User: Which surface of the target does this nanobody cover? The target is a DUF2283 domain-containing protein from Pseudomonadota, and both sequences are here.
Target sequence: MKTTYYPEDDILEIHLNDKPVAREVSYGWNLNVSYAADGGIREIVILEARESGLYPIATATERQAA
Starting nanobody sequence: QVQLQESGGGLVQAGGSLRLSCAVSGITFSDATMYWYRQAPGKQRELVAIIFELGNTMYADSAKGRFTISRDNTKNTVYLQMDNLKPEDTAVYYCNARENLDSYWGQGTQVTVSS

Predicted starting complex, target first:
């Protein structure tokens, strides 16, 4: 999985694999999800990612109790 | 060798229409997401429209309701239909192809909208 941010365009691309696209679904005006034939996500493209609060991506791992 | 060639630009009066074309060779066109951008003098390049591999589209606010992006995979060509043109649409229009993680640009076509 690779995540690419294009700062000039404010576009975030989340690329999971290179499989052919078999289906794609747009959510609203700024989010497109493409799927491979096996039903797995192939790529996610997000417009205005920083402006919408979706970039930068922060990750956290739930802490295990000591 | 990857080539993107825009055409269809020109001078048009406000309220008029133009259709831009971008012919693509050297990549698998059906696997590419196609973009139109524009750049007016002294301004940063801005996104106009996107068409995804299977035909879903997205538009910048400045283009919604007036511009239509389309593609013909049998001709390896992406189009931008521009209606109700305004002087502020004056710019060089570029097509851009993104195939997986690679990005390719055309040289641009000038659109000039007179009042």
């Amino acid at each position: 999985m690779k995540t690419t941010y294009y700062p000039e365009d404010d576009i975030l691309e989340i690329h999971l694999n290179d499989k052919p696209v078999a289906r794609e679904v747009s959510y609203g005006w700024n989010l497109n999800v493409s799927y491979a034939a096996d039903g797995g996500i192939r790529e996610i493209v997000i417009l205005e990612a920083r402006e919408s609060g979706l970039y930068p991506i922060a990750t956290a791992t739930e802490r295990q109790a000591a | 060798q990857v080539q993107l060639q825009e055409s269809g630009g020109g001078l048009v009066q406000a309220g008029g229409s133009l259709r831009l074309s971008c012919a693509v060779s050297g990549i698998t066109f059906s696997d590419a997401t196609m973009y139109w951008y524009r750049q007016a003098p002294g301004k940063q390049r801005e996104l106009v429209a996107i068409i995804f591999e299977l035909g879903n589209t997205m538009y910048a606010d400045s283009a919604k309701g007036r511009f239509t992006i389309s593609r013909d995979n049998t001709k390896n060509t992406v189009y931008l239909q521009m209606d109700n043109l305004k002087p502020e649409d004056t710019a060089v229009y570029y097509c851009n192809a993104r195939e997986n993680l690679d990005s390719y640009w055309g040289q641009g076509t000038q659109v000039t909208v007179s009042s």

Expert: Mostly a face made of strands, bordered by two loops. Part of it is greasy, with Val21, Val45, Leu47 and the loop residue Trp29. Another part is acidic, with Glu8, Asp9 and Glu13. The nanobody's CDR2 lies over the greasy part: its Phe52 rests on target Asn32 and Val45, its Leu54 covers Val21 to Glu24, and the backbones of its Leu54, Gly55 and Asn56 hydrogen-bond to Glu24. CDR3 and the framework residues Tyr37 and Arg45 face the acids. Numbering simply counts along each chain. All of this is computational: a structure prediction model supplies the poses, and its judgement of the interface, not a laboratory assay, decides whether a change counts as better or worse.

User: Start with Arg98Asn, in CDR3. Arg98 forms salt bridges with target Asp9 and Glu13. If Arg98Asn went into the nanobody, would the complex be more or less stable?

Expert: About equally stable, by prediction, so the template stays as it was. Asn98 keeps a hydrogen bond to Glu13 but has no charge to pair with the acids. Elsewhere, the nanobody's Glu53 gains a salt bridge with target Arg42, which may offset the loss.

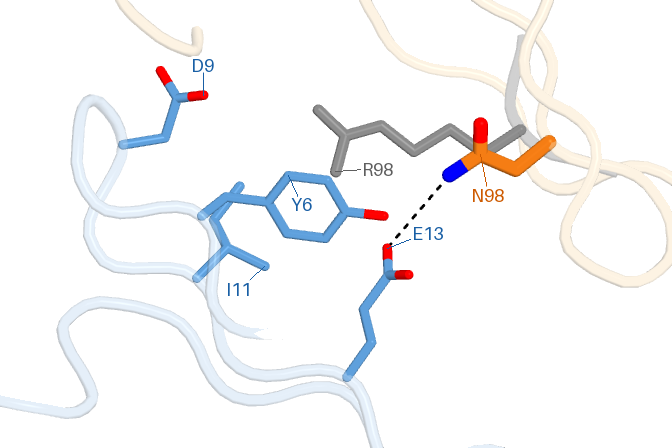
Arg98Asn, with the old side chain in gray, the new one in orange and target residues Tyr6, Asp9, Ile11 and Glu13 in blue. Here and below, any dashes link polar atoms that lie close in one sampled model; the text follows the consensus of the predictions, so the two can differ.

User: Next is Asp102Gly, also in CDR3. Asp102 has no steady contact with the target. True or false: Asp102Gly makes the nanobody a weaker binder?

Expert: False; its predicted binding barely shifts, and the template is unchanged. Gly102 makes no steady contact either. Around it, Asn100 gains a hydrogen bond to target His15 while Leu101 lets go of that same residue. A small net effect is plausible when the altered side chain wasn't touching anything.

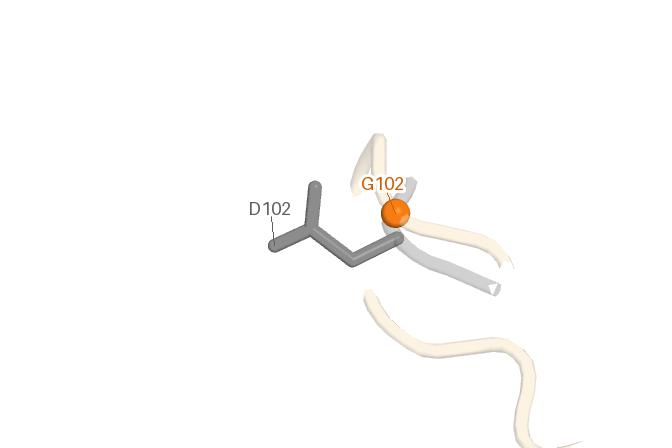
Asp102Gly, where no target residue lies close enough to be drawn.

User: Now CDR2, with Leu54Phe. Leu54 covers target Val21, Ala22, Arg23 and Glu24, and its backbone hydrogen-bonds to Glu24. What happens to affinity for the target when Phe goes in?

Expert: Predicted affinity falls, and Leu54 stays in the template. The model no longer settles on a trustworthy placement, so there are no new contacts to read. Phe is just as greasy but bulkier, and a likely reason is that this spot has no room for the ring.

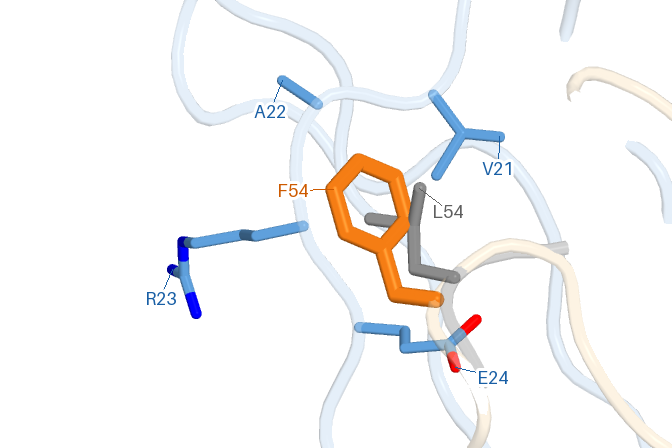
Leu54Phe beside target residues Val21, Ala22, Arg23 and Glu24.

User: Its neighbor Gly55 also hydrogen-bonds to target Glu24 through its backbone. With Gly55Ala, is the complex more or less stable?

Expert: About equally stable in the model, so the template keeps Gly55. Ala55 only grazes Glu24, without a steady hydrogen bond, and the nearby Asn56 loses its packing against Glu24. The rest of CDR2 presumably makes up for these losses, though the contacts don't show how.

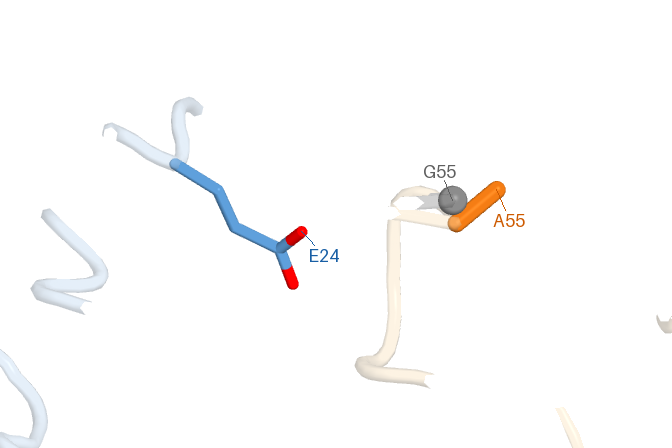
Gly55Ala next to target residue Glu24.

User: Here two changes arrive together in CDR3: Arg98Lys and Leu101Ser. Arg98 has its salt bridges with target Asp9 and Glu13, and Leu101 rests on Lys2 and His15. True or false: the pair makes the nanobody a weaker binder?

Expert: False; it is predicted to become a stronger one. Lys98 and Ser101 both enter the template. Lys98 now lies against target Tyr6, and Ser101 makes only light contact with Lys2. That is less contact than before, so the contacts don't explain the gain, and the pair can't show which change earned it.

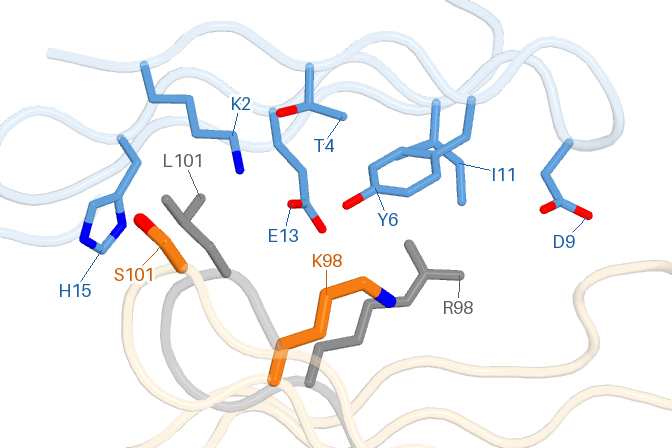
Arg98Lys and Leu101Ser, with target residues Lys2, Thr4, Tyr6, Asp9, Ile11, Glu13 and His15.

User: Back in CDR2, Phe52 sits on target Asn32 and Val45. What happens to affinity when Phe52Ser is introduced?

Expert: Affinity is predicted to fall, and by a lot. The template keeps Phe52. With Ser52 the model finds no placement it trusts. Ser is small and polar, so it probably can't fill the space the ring occupied against Val45.

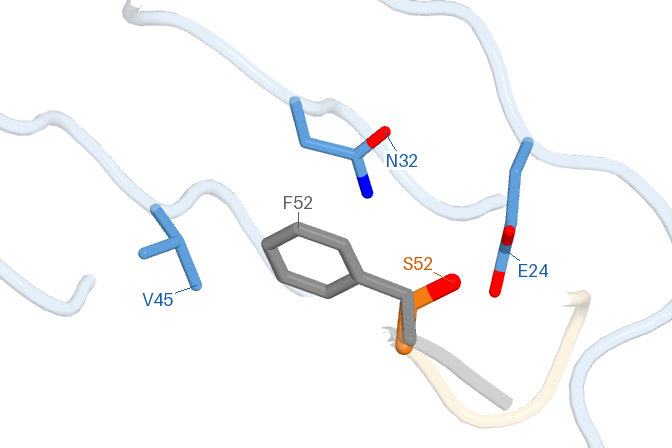
Phe52Ser, laid onto the earlier design's pose, with target residues Glu24, Asn32 and Val45.

User: What about Phe52Asn? The old residue and its contacts are the same, but Asn is larger than Ser and could in principle hydrogen-bond. More or less stable?

Expert: Much less stable, by prediction, and Phe52 remains in the template. Again no reliable pose emerges, so no hydrogen bond can be claimed. Asn is still polar and lacks the ring's greasy surface, which is the likely problem.

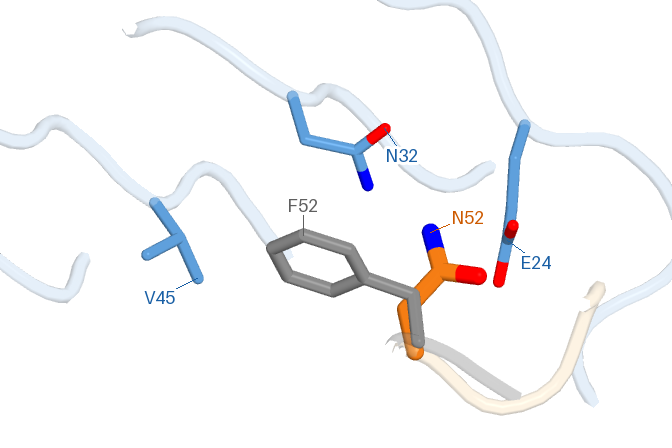
Phe52Asn, laid onto the earlier design's pose, with target residues Glu24, Asn32 and Val45.

User: Another CDR3 pair: Lys98Pro and Ser101Gly. Lys98 lies against target Tyr6, and Ser101 lightly touches Lys2. True or false: this makes a weaker binder?

Expert: True, it is predicted to be weaker, and the template keeps Lys98 and Ser101. Pro98 only skims Tyr6 and Glu13, and Gly101 touches Lys2 as lightly as Ser did. Losing the long, charged Lys side chain may be the larger cost, but the two changes weren't separated.

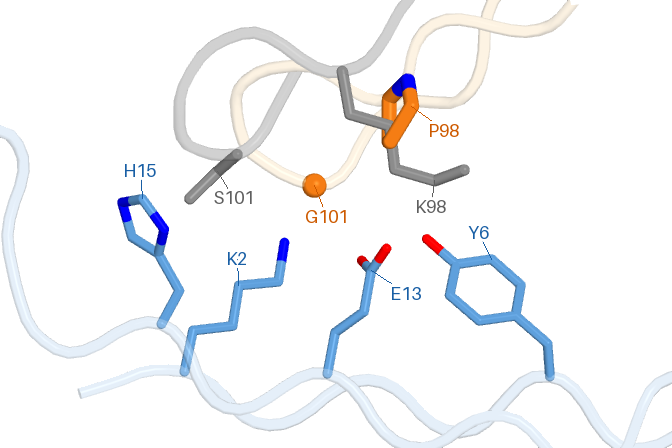
Lys98Pro and Ser101Gly, with target residues Lys2, Tyr6, Glu13 and His15.

User: This step joins Leu54Met in CDR2 to Asn100Ser in CDR3. Leu54 covers Val21 to Glu24 of the target and holds Glu24 through its backbone, while Asn100 has no steady contact in this template. What happens to affinity?

Expert: Predicted affinity falls, so neither change is kept. Yet Met54 repeats every contact Leu54 made, including the backbone hydrogen bond, and Ser100 adds faint touches to Lys2 and Asp18. The contacts don't explain the drop, and either change could be responsible.

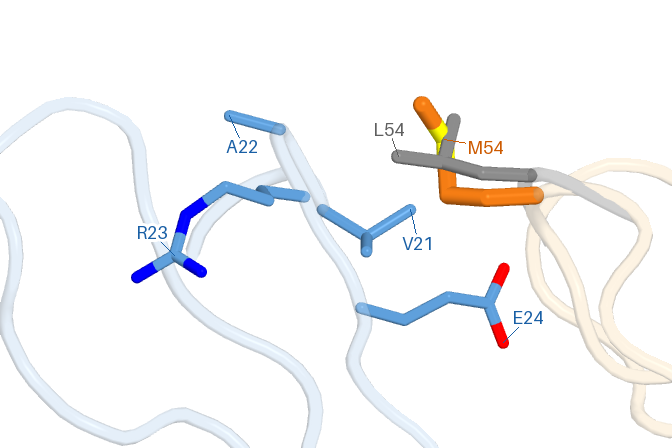
Leu54Met beside target residues Val21, Ala22, Arg23 and Glu24.

User: Ser101 in CDR3 only brushes target Lys2. Would Ser101Tyr, with its large aromatic side chain, leave the complex more or less stable?

Expert: Less stable, the model predicts, and Ser101 stays in the template. Tyr101 does gain packing against His15 and Asp18, but in CDR2 Asn56 loses its packing on Glu24. The bulky ring may cost more elsewhere than it earns locally.

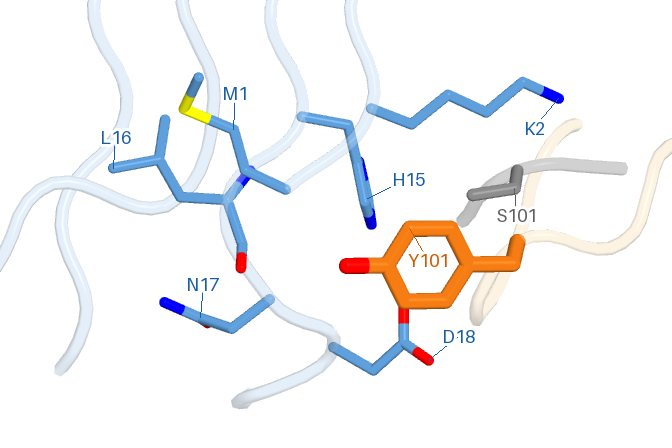
Ser101Tyr, with target residues Met1, Lys2, His15, Leu16, Asn17 and Asp18.

User: Two CDR2 changes now, Phe52Val and Tyr59Phe. Phe52 rests on Asn32 and Val45; Tyr59 has no steady contact with the target. True or false: together they weaken the nanobody?

Expert: True; the predicted loss is large, and both old residues stay in the template. No confident placement survives to supply new contacts. Val is greasy but much smaller than Phe and has no ring, so it may fill the site poorly. Tyr59Phe came along with it, so its share is unknown.

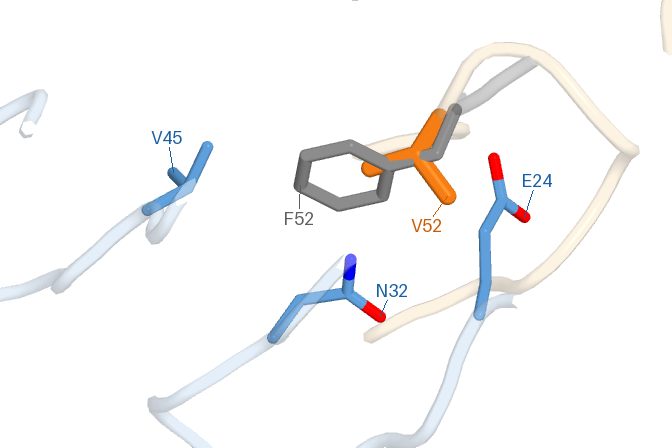
Phe52Val with target residues Glu24, Asn32 and Val45.

User: Next, Tyr35Asn in CDR1 comes with Ser101Arg in CDR3. Tyr35 grazes target Glu13, and Ser101 brushes Lys2. What happens to affinity?

Expert: Predicted affinity holds steady, and the template doesn't change. Arg101 gains a salt bridge with Asp18 and packs against His15, and Lys98 gains a salt bridge with Glu13. Asn35, though, has no steady contact, Tyr37 loses its packing on Asp9, Arg45 its salt bridge there, and Ile50 its hold on Leu47. Gains and losses probably cancel.

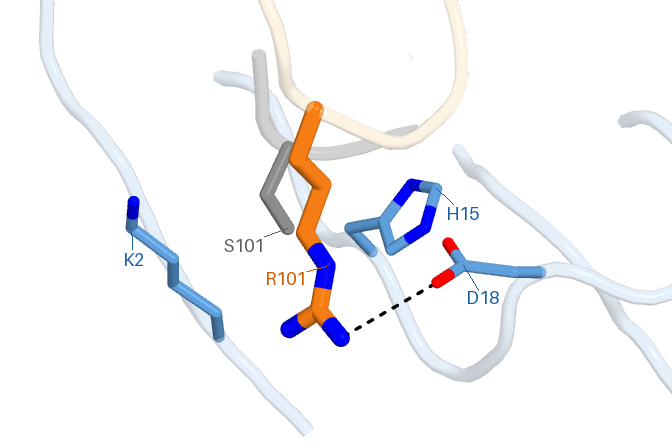
Ser101Arg, with target residues Lys2, His15 and Asp18.

User: Asp102Gly comes up again, this time with Lys98 and Ser101 in the template. Asp102 still has no steady contact with the target. More or less stable?

Expert: Much more stable, by prediction, and Gly102 joins the template. It makes only a slight contact with Tyr6. Arg45 loses its salt bridge with Asp9, while the nanobody's Glu53 no longer sits close to the like-charged Glu43. Those shifts don't account for so large a gain. Removing a negative charge near an acidic surface may help, but the same change did little beside Arg98 and Leu101, so its value seems to depend on its neighbors.

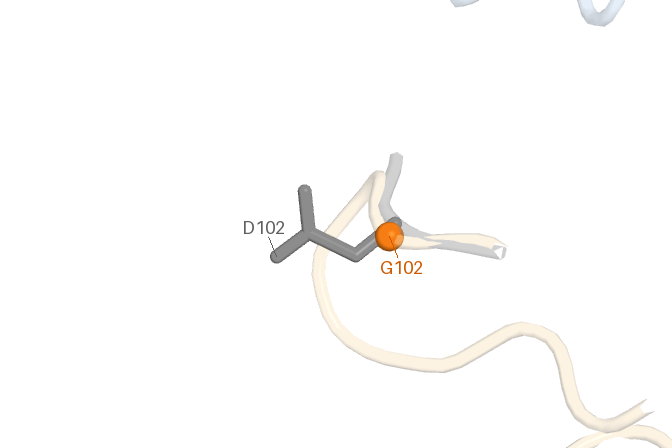
Asp102Gly, with the old nanobody laid onto the new pose and no target residue close enough to be drawn.

User: In CDR2, Leu54 still covers Val21, Ala22, Arg23 and Glu24, with its backbone bonded to Glu24. True or false: Leu54Ile makes the nanobody a weaker binder?

Expert: False; it is predicted to bind more strongly, and Ile54 enters the template. Ile54 keeps all of Leu54's contacts, backbone hydrogen bond included. The one recorded difference is that Glu53 no longer sits close to Glu24, another negative charge, and that relief may contribute.

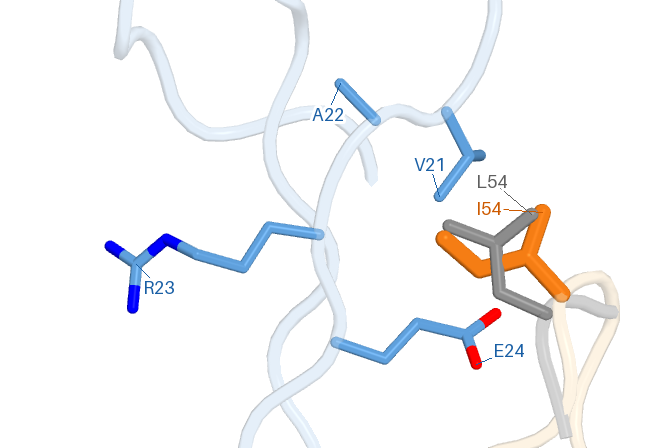
Leu54Ile beside target residues Val21, Ala22, Arg23 and Glu24.

User: Then a CDR3 pair, Ser101Ile and Ser103Phe. In the present template Ser101 hydrogen-bonds to target Lys2 and Thr4 and packs against Thr4, while Ser103 rests on Tyr6. What happens to affinity?

Expert: It is predicted to fall steeply, so both serines stay. The model gives no dependable pose. Ile101 can't replace the hydrogen bonds of Ser101's side chain, and both newcomers are much bulkier, so polarity and size may each matter. The pair doesn't separate them.

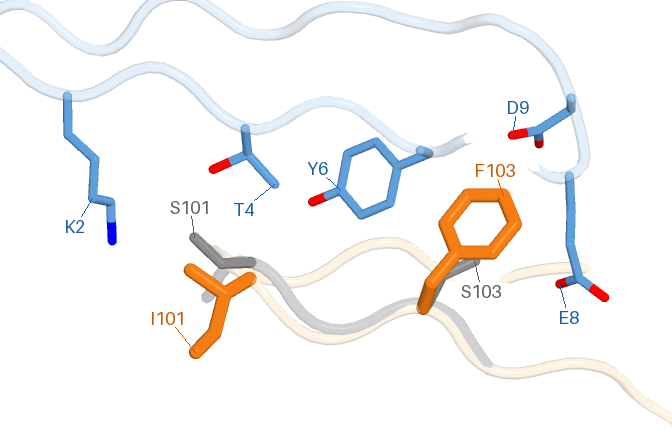
Ser101Ile and Ser103Phe, laid onto the earlier design's pose, with target residues Lys2, Thr4, Tyr6, Glu8 and Asp9.

User: And Lys98Arg, which keeps the positive charge? Lys98 now packs against target Tyr6 and Ile11 and forms a salt bridge with Asp9. More or less stable?

Expert: Less stable, by prediction, and the template keeps Lys98. Arg98 holds on to Tyr6 and the salt bridge with Asp9 but loses Ile11, and the framework residue Trp105 loses its hydrogen bond to Glu8. Charge alone doesn't seem to be enough here; the bulkier Arg head may fit less well.

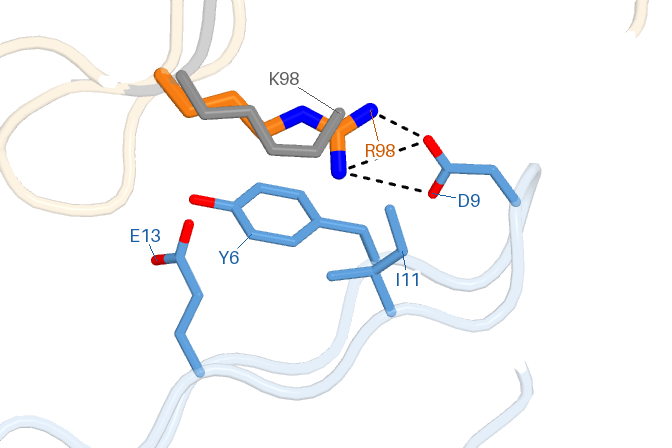
Lys98Arg, with target residues Tyr6, Asp9, Ile11 and Glu13.

User: So which design comes out best overall?

Expert: The one carrying Leu54Ile, Arg98Lys, Leu101Ser and Asp102Gly. It is predicted to be far better than the start, with a confident interface, though whether it truly binds is unknown.
Best design sequence: QVQLQESGGGLVQAGGSLRLSCAVSGITFSDATMYWYRQAPGKQRELVAIIFEIGNTMYADSAKGRFTISRDNTKNTVYLQMDNLKPEDTAVYYCNAKENSGSYWGQGTQVTVSS

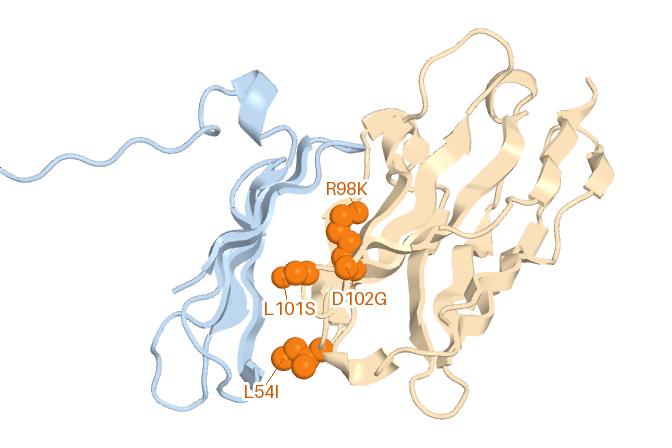
The whole complex, with the target in pale blue, the nanobody in pale orange and the side chains that differ from the start as orange spheres.

User: What does this target want from a binder, then?

Expert: The predictions favor a greasy, well-fitted CDR2 and a small, polar CDR3 with one well-placed positive charge.

In CDR2, keep Phe at 52 over target Asn32 and Val45: Ser, Asn and Val (the last alongside Tyr59Phe) all fare far worse. At 54, over Val21 to Glu24, Ile does best and Leu is serviceable. Phe does worse, and so does Met, though Met was only tried with Asn100Ser. The backbone hydrogen bonds to Glu24 recur in the better designs, but Gly55Ala suggests that one of them can weaken at little cost.

In CDR3, position 98 favors Lys, which reaches Tyr6, Ile11 and Asp9 in the best design. Arg is worse there, and Pro, tried with Ser101Gly, also loses. At 101, Ser suits the site near Lys2 and Thr4. Avoid Tyr, and be wary of Ile, whose failure came paired with Ser103Phe. Gly at 102 looks valuable, but only in the right surroundings.

The wider lesson is that more contacts don't guarantee a better prediction, and a neutral change can be worth retrying once its neighbors have changed.